The target is a Corynebacterium protein containing a DUF4259 domain, and the sequence here may cover only that domain. The binder is a nanobody, numbered sequentially rather than by an antibody scheme.

Target: MSAWDEEIFSVEANVDFLDELDSLEEDEVEQAVIDAALLTANQNPASVSEDELLNGRAAATIVAIWAGAPFSAGEVADTYPFIRNRPATVSDEAVEAATAVLEGVGEDEAGASLDQFLEALA

Starting nanobody: QVQLVESGGGLVQAGGSLRLSCTASGRTDGILFIAWFRQAPGKERDRVSAININFGLPWYHDSVKGRFTISRDNAKNTVYLQMNSLKPEDTAVYYCAALEPDSDSYYGLEEYWGQGTQVTVSS

Here is the predicted structure of the unmutated complex.
């Protein structure tokens, strides 16, 4: 059984997303992750794309990891060091956007390990 | 106030291409994303693409992925939508929207809309 972070980071749309984030300067990646979570947190269900939803879920998961969530996706974090490189502060805006995104994940889409990411955001 | 002006719409045959432009003016320093929406007759307005203005990161609806490309020229405050391999199903009014932080919400975004430009794809 794959942990939530292992599953969400392995989706092809998110491999592409993580590659794009990795092309940014280190200090730009933090804000780009937060912006992706904001976009998804504000989605209109009639206009949401699957890639946008998946990218936002990955971004929200990264914010949770920065907020202290234990995570299982060690190989992904080795490939994309920004996932481990916690910023000095995680804003209330980022935490609330990430919470909204992860709370939108349905029970049939989430494994048991999603809760630990939500707990880190609380 | 931010003001958005779309241009580049028109009539094109299936398989053809068009390039839409969205130029922002006024107060533009708060924009996080420019998005393109489209609305076909009798349908809801759907987001087809978005770009993070500061970092150039794009998103595409599945129905246009691989055919449409969004890009930015921040020196001109302009976002482009290059539409290739057009199909009759792409016929719609295309709108650009600026997405900015909502001052009354911890994570909300407000949308500011252009007037729209018609794209018609004939078979």
């Amino acid at each position: 059984m794959s942990a939530w972070d292992e599953e969400i980071f392995s989706v092809e749309a998110n491999v592409d997303f993580l590659d794009e984030l990795d092309s940014l300067e280190e200090d730009e990646v933090e804000q780009a992750v937060i912006d992706a979570a904001l976009l998804t947190a504000n989605q209109n269900p009639a206009s949401v794309s699957e890639d946008e939803l998946l990218n936002g879920r990955a971004a929200a998961t990264i914010v949770a990891i920065w907020a202290g969530a234990p995570f299982s996706a060690g190989e992904v974090a080795d490939t994309y060091p920004f996932i481990r490189n916690r910023p000095a502060t995680v804003s209330d805006e980022a935490v609330e956007a990430a919470t909204a995104v992860l709370e939108g994940v349905g029970e049939d889409e989430a494994g048991a390990s999603l809760d630990q990411f939500l707990e880190a955001l609380a | 106030q931010v003001q958005l002006v779309e241009s580049g719409g028109g009539l094109v045959q299936a398989g053809g291409s068009l390039r839409l432009s969205c130029t922002a003016s006024g107060r533009t320093d708060g924009i996080l994303f420019i998005a393109w929406f489209r609305q076909a007759p009798g349908k809801e307005r759907d987001r087809v693409s978005a770009i993070n203005i500061n970092f150039g990161l794009p998103w595409y609806h599945d129905s246009v992925k691989g055919r449409f490309t969004i890009s930015r020229d921040n020196a001109k405050n302009t976002v482009y939508l290059q539409m290739n391999s057009l199909k009759p199903e792409d016929t719609a009014v295309y709108y650009c929207a600026a997405l900015e932080p909502d001052s009354d919400s911890y994570y909300g975004l407000e949308e500011y809309w252009g007037q729209g430009t018609q794209v018609t794809v004939s078979s």

The site is largely helical, with acidic residues surrounding hydrophobic ones such as Leu39. All structures and binding changes here are computed, reflecting how a prediction rates each interface, and none is measured. Each step mutates the reference, the best nanobody so far.

## Step 1: Position 109

Leu109 in CDR3 packs against target Asn42 and hydrogen-bonds to it through the backbone. After mutating leucine 109 to isoleucine, how does binding compare?

It is predicted to be far worse, with no reliable docking. Branching nearer the backbone may disturb the loop beside target Asn42.

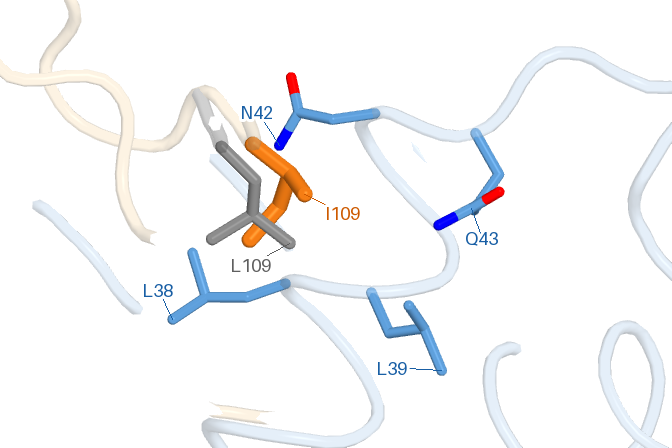
Leucine 109 (old, gray) to isoleucine (new, orange), with target Leu39, Asn42 and Gln43 in blue. These views use one predicted model apiece and draw its polar contacts as dashes; the description keeps to bonds found in a majority of the models.

## Step 2: Position 107

Tyr107 in CDR3 rests on target Ala41, Glu96, Ala97 and Ala100, its backbone bonded to target Asn42. What does tyrosine 107 to leucine do to binding strength?

Predicted strength decreases. Leucine keeps the hydrogen bond but loses target Ala41 and Ala100, so it may fit this surface awkwardly.

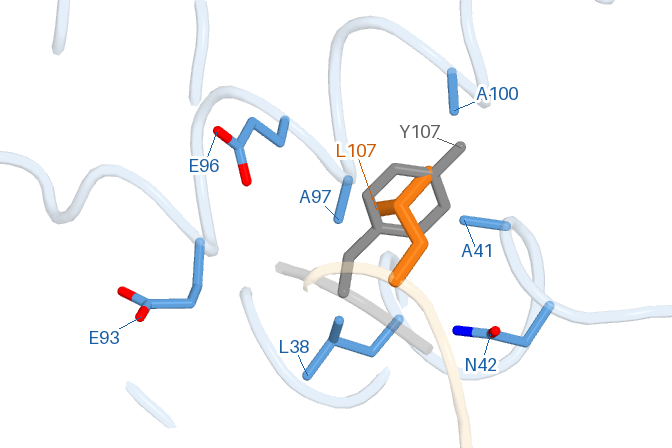
Tyrosine 107 to leucine, near target Ala41, Asn42 and Glu96.

## Step 3: Positions 33, 52 and 55

In CDR1, Phe33 packs on target Asp35 and Leu39. In CDR2, Asn52 hydrogen-bonds to target Asp35, and Phe55 covers target Leu24, Glu28, Gln31 and Ala32. Is mutating phenylalanine 33, asparagine 52 and phenylalanine 55 all to leucine a gain or a loss?

Seemingly a loss, as modelled. Leucine at 52 cannot supply the side-chain hydrogen bond. The nanobody shifts, its Trp59 loses target Leu39 and Asn55, and its Lys65 loses a salt bridge to target Asp51.

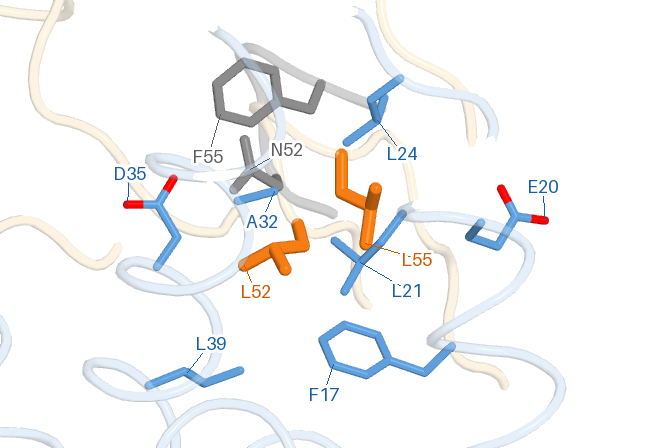
Phenylalanine 55 and asparagine 52 to leucine, near target Leu24, Ala32 and Asp35.

## Step 4: Positions 33, 55 and 106

Phe33 and Phe55 lie along one target helix, while Tyr106 in CDR3 touches target Glu96. Would phenylalanine 33 to lysine, phenylalanine 55 to tyrosine and tyrosine 106 to arginine beat the reference?

Probably not; the prediction falls far short and finds no convincing pose. Positive charges can suit acidic surfaces, but lysine may sit poorly against target Leu39.

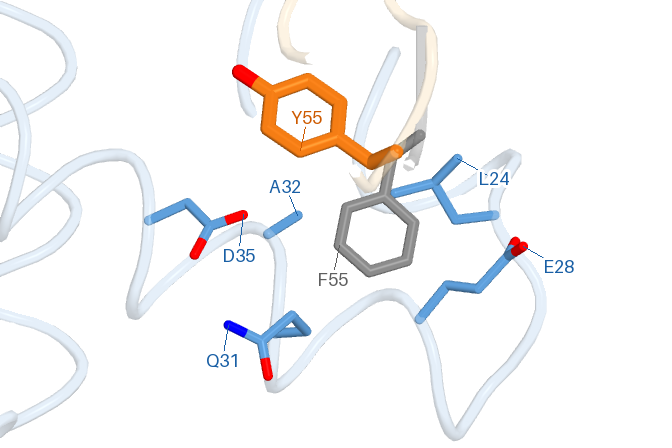
Phenylalanine 55 to tyrosine, near target Leu24, Glu28 and Gln31.

## Step 5: Position 33

Phe33 spans target Asp35 and Leu39. Would phenylalanine 33 to asparagine loosen the nanobody's grip?

Yes, its predicted grip loosens. Asparagine retains only target Leu39, the pose shifts, and the nanobody's Trp59 again loses target Leu39 and Asn55. The large ring probably helps seat its neighbours.

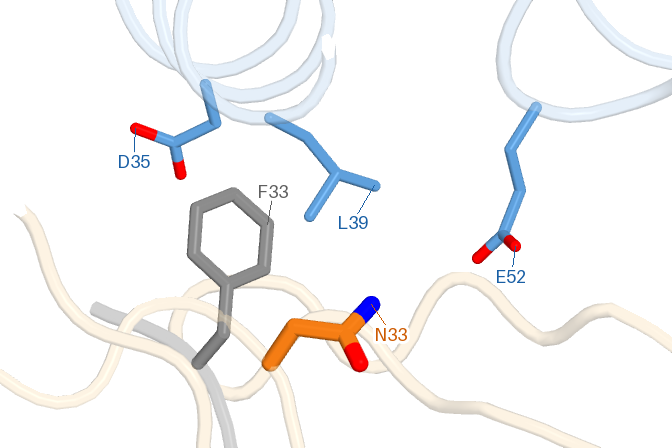
Phenylalanine 33 to asparagine, near target Asp35 and Leu39.

## Step 6: Positions 99, 106 and 109

In CDR3, Leu99 grazes target Leu39, Tyr106 meets target Glu96, and Leu109 holds target Asn42. Is it true that leucine 99 to threonine, tyrosine 106 to phenylalanine and leucine 109 to isoleucine weaken binding?

True, it is predicted to bind less well, though the drop is smaller than with Ile109 alone. Phe106 makes no lasting contact, and Ile109 leaves target Asn42 for Gln43, giving up a probably useful hydrogen bond.

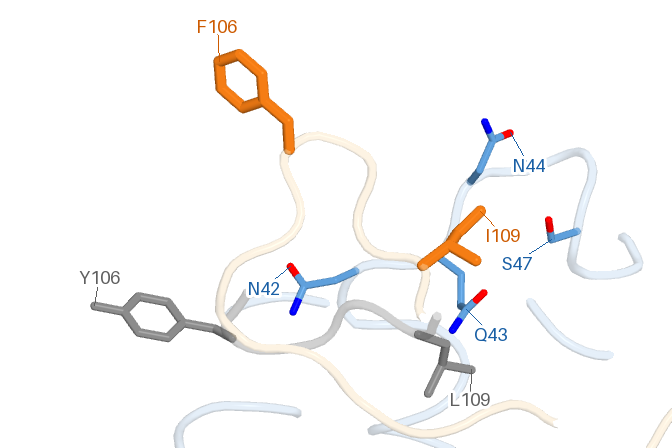
Leucine 109 to isoleucine and tyrosine 106 to phenylalanine, near target Asn42 and Gln43, with the old binder overlaid on the new pose.

## Step 7: Positions 32, 55 and 57

Leu32 in CDR1 brushes target Asp35 and Leu38. In CDR2, Phe55 covers the patch around target Ala32, and Leu57 touches target Glu20. How does binding compare after leucine 32 to valine, phenylalanine 55 to tyrosine and leucine 57 to isoleucine?

It is predicted to be comparable. Val32 packs on target Asp35 and Ile57 on target Phe17. Tyr55 preserves phenylalanine's contacts, suggesting either ring fits, although opposing effects could cancel.

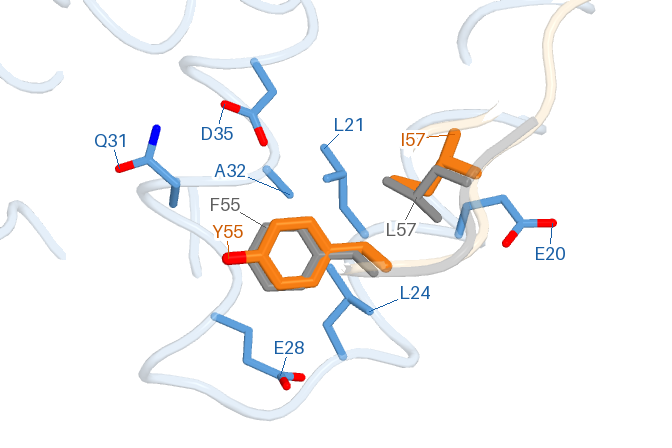
Phenylalanine 55 to tyrosine and leucine 57 to isoleucine, near target Glu20, Leu24 and Ala32.

## Step 8: Positions 32, 33 and 109

Leu32 and Phe33 flank target Asp35, and Leu109 lies on target Asn42. What is the impact of leucine 32 to histidine, phenylalanine 33 to tyrosine and leucine 109 to histidine?

Predicted binding strength decreases sharply. His32 hydrogen-bonds to target Asp35 and His109 to target Asn42, while Tyr33 keeps the old packing. However, the pose shifts and the nanobody's Trp59 loses target Leu39 and Asn55, which may outweigh those bonds.

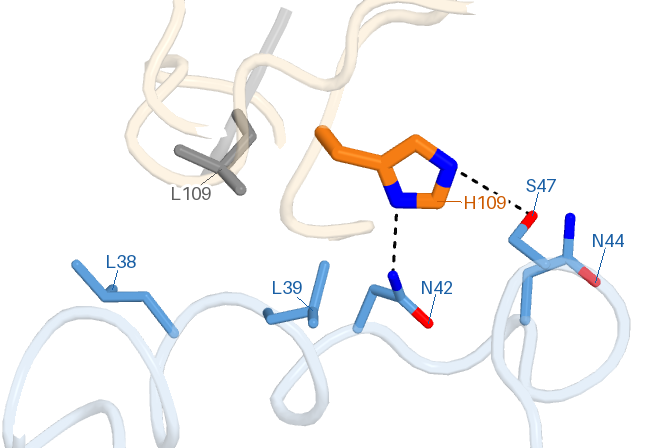
Leucine 109 to histidine, near target Leu38, Leu39 and Asn42.

## Step 9: Positions 55, 107 and 109

Phe55 packs around target Ala32, while Tyr107 and Leu109 both bond to target Asn42. Are phenylalanine 55 to glycine, tyrosine 107 to arginine and leucine 109 to histidine a gain or a loss?

Seemingly a large loss, with no dependable pose predicted. Removing the ring at 55 while altering CDR3 probably weakens separate anchors at once.

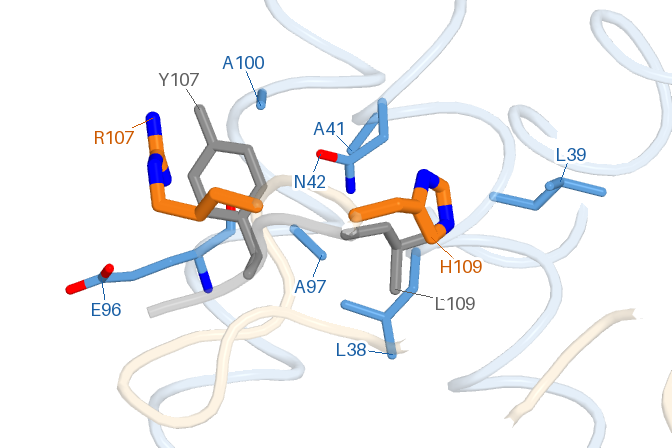
Tyrosine 107 to arginine and leucine 109 to histidine, near target Asn42 and Glu96, with the variant overlaid on the earlier pose.

## Step 10: Positions 33, 107 and 109

Phe33 lies on target Leu39, and Tyr107 and Leu109 bracket target Asn42. Would phenylalanine 33 to tryptophan, tyrosine 107 to valine and leucine 109 to valine outdo the reference?

Probably not; predicted binding is far weaker and the docking uncertain. Valine branches near the backbone, like isoleucine, and may strain CDR3, though tryptophan's bulk could also matter.

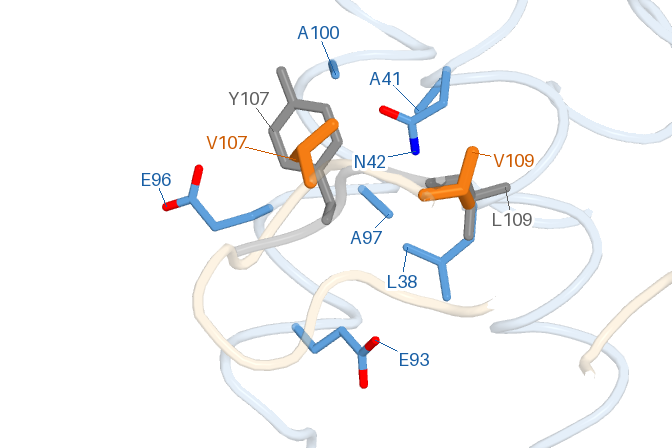
Tyrosine 107 and leucine 109 to valine, near target Leu38, Asn42 and Glu96.

## Step 11: Positions 58, 106 and 109

Pro58 in CDR2 has no stable contact, Tyr106 touches target Glu96, and Leu109 holds target Asn42. Would proline 58 to serine, tyrosine 106 to phenylalanine and leucine 109 to arginine cost grip?

Yes, the modelled grip loosens greatly. Ser58 stays clear and Phe106 keeps target Glu96. Arg109 trades target Asn42 for hydrogen bonds to Gln43 and the Leu39 backbone, apparently a poor exchange.

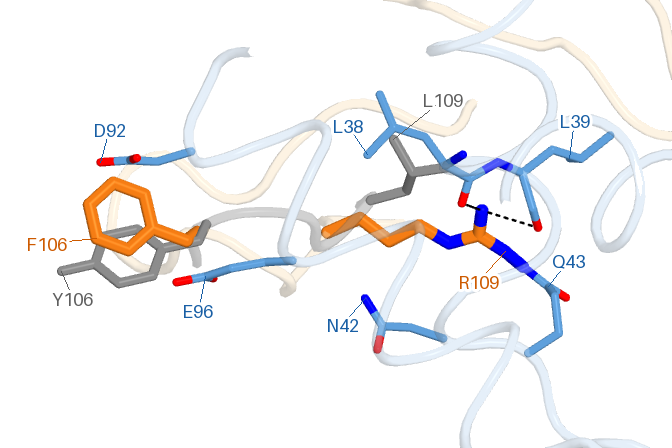
Leucine 109 to arginine and tyrosine 106 to phenylalanine, near target Leu39, Gln43 and Glu96.

## Step 12: Position 57

Leu57 packs against target Glu20. Is it true that leucine 57 to isoleucine, on its own, weakens binding?

False; it is predicted to bind better and becomes the reference. Ile57 lightly touches target Phe17, Glu20, Leu21 and Ala32, and the nanobody's Tyr106 gains target Asp92. Isoleucine may suit this mostly hydrophobic patch, but such faint contacts explain little.

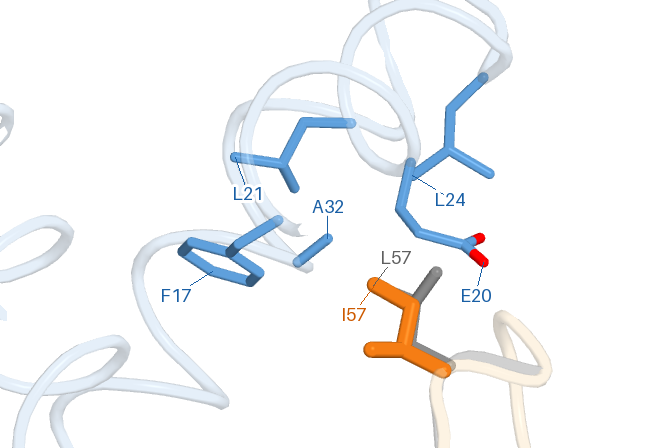
Leucine 57 to isoleucine, near target Phe17, Glu20 and Leu21.

## Step 13: Positions 52, 108 and 109

Asn52 bonds to target Asp35, and Gly108 skims target Asn42, which Leu109 holds. How does binding compare after mutating asparagine 52, glycine 108 and leucine 109 all to histidine?

It is predicted to be much worse, without a credible pose. The new rings may disrupt hydrogen bonding at both target residues.

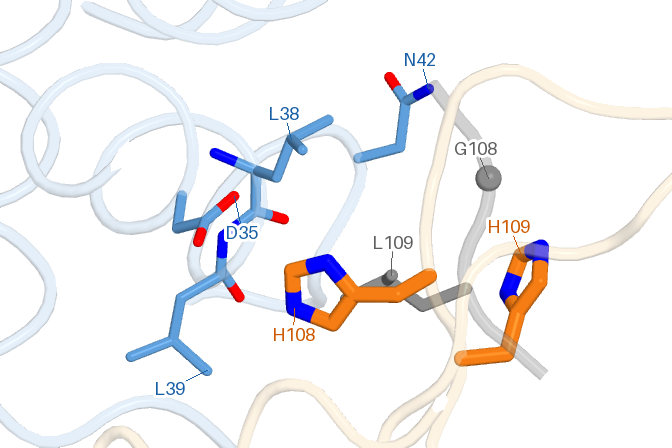
Leucine 109 and glycine 108 to histidine, near target Leu38, Leu39 and Asn42.

## Step 14: Positions 34, 52 and 110

Ile34 in CDR1 and Glu110 in CDR3 lack steady contacts, whereas Asn52 bonds to target Asp35. What effect do isoleucine 34 to methionine, asparagine 52 to serine and glutamate 110 to proline have?

Predicted strength decreases steeply. None of the new residues holds the target, and CDR3 loses contacts with target Asp92, Glu96 and Ala97. Serine may be too short to reach target Asp35, and proline may reshape the loop.

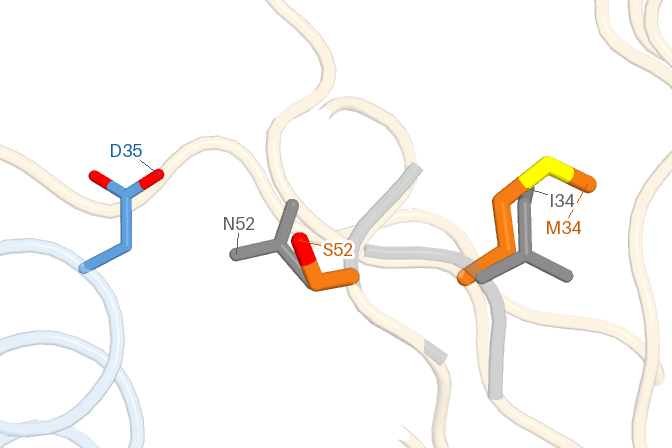
Asparagine 52 to serine and isoleucine 34 to methionine, with target Asp35.

## Step 15: Positions 106, 110 and 111

Tyr106 packs on target Asp92 and Glu96, while Glu110 and Glu111 make no lasting contact. Are tyrosine 106 to proline, glutamate 110 to leucine and glutamate 111 to isoleucine a gain or a loss?

Seemingly a gain, as computed, and all three carry forward. Pro106 keeps target Glu96, Leu110 and Ile111 stay clear, and the nanobody's Trp59 packs on target Ala36. Proline may stiffen the loop, and shedding negative charge may ease repulsion from this acidic target; neither effect is isolated.

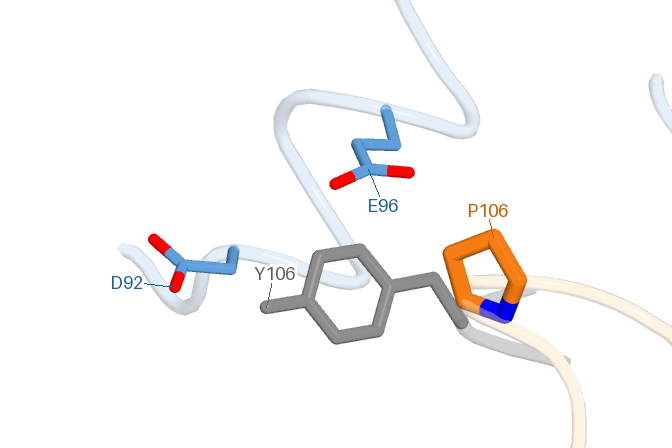
Tyrosine 106 to proline, near target Asp92 and Glu96.

## Step 16: Positions 58, 107 and 108

Pro58 stays off the target, Tyr107 covers target Ala41, Glu96, Ala97 and Ala100, and Gly108 skims target Asn42. Would proline 58 to alanine, tyrosine 107 to glycine and glycine 108 to leucine beat the reference?

Most likely, yes, by the prediction, and all three are kept. Gly107 retains only the backbone bond to target Asn42, which Leu108 brushes, and Ala58 stays clear. Pro106 moves from target Glu96 to Asp92 and Glu93, and Leu109 gains target Leu38. Glycine may let this revised loop settle in a way that leucine at 107 did not allow in the original.

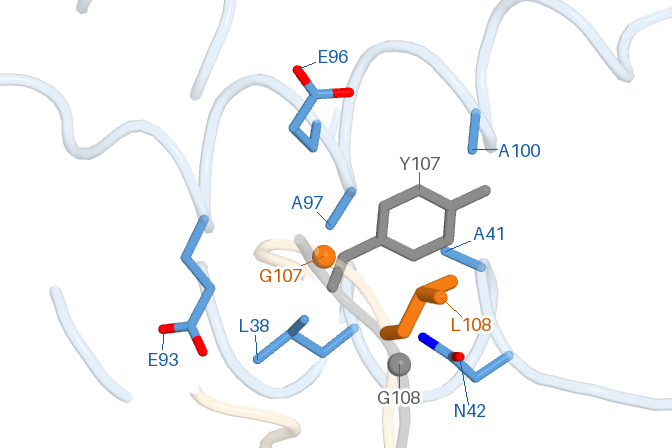
Tyrosine 107 to glycine and glycine 108 to leucine, near target Leu38, Asn42 and Glu96.

## What the target wants

The best design combines steps 12, 15 and 16. It is predicted to bind far better than the start, with a confidently modelled interface.

Final nanobody: QVQLVESGGGLVQAGGSLRLSCTASGRTDGILFIAWFRQAPGKERDRVSAININFGIAWYHDSVKGRFTISRDNAKNTVYLQMNSLKPEDTAVYYCAALEPDSDSPGLLLIYWGQGTQVTVSS

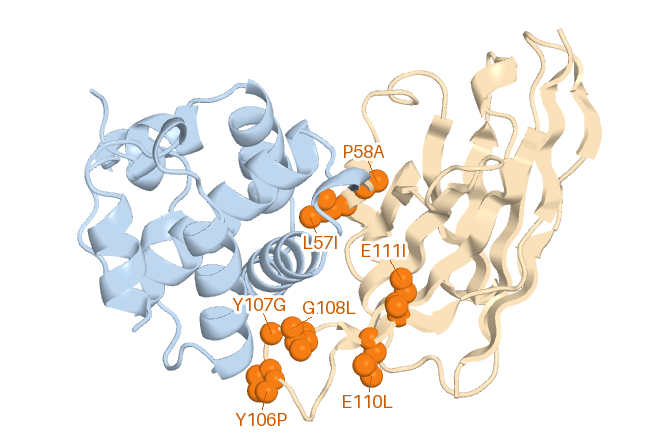
The final complex, with the target pale blue, the nanobody pale orange and side chains that differ from the start as orange spheres.

The predictions favor large hydrophobic side chains along the target's helical face: Phe33 and Trp59 on target Leu39, an aromatic ring at 55 near target Leu24 and Ala32, and Ile57 by target Glu20. They also favor keeping Asn52 bonded to target Asp35. Throughout the successive references, framework Arg47 and Lys65 offer positive partners for target Glu52 and Asp51.

In CDR3, the predictions favor backbone hydrogen bonds from positions 107 and 109 to target Asn42, with leucine at 109. The rings at 106 and 107 can give way to proline and glycine, and the glutamates at 110 and 111 to uncharged residues, at least in the combinations tried.

They argue against a small polar residue at 33, mutations that unseat Trp59, and replacing Asn52 or Leu109. Every variant altering either of those two fared worse, although only isoleucine at 109 was tested alone.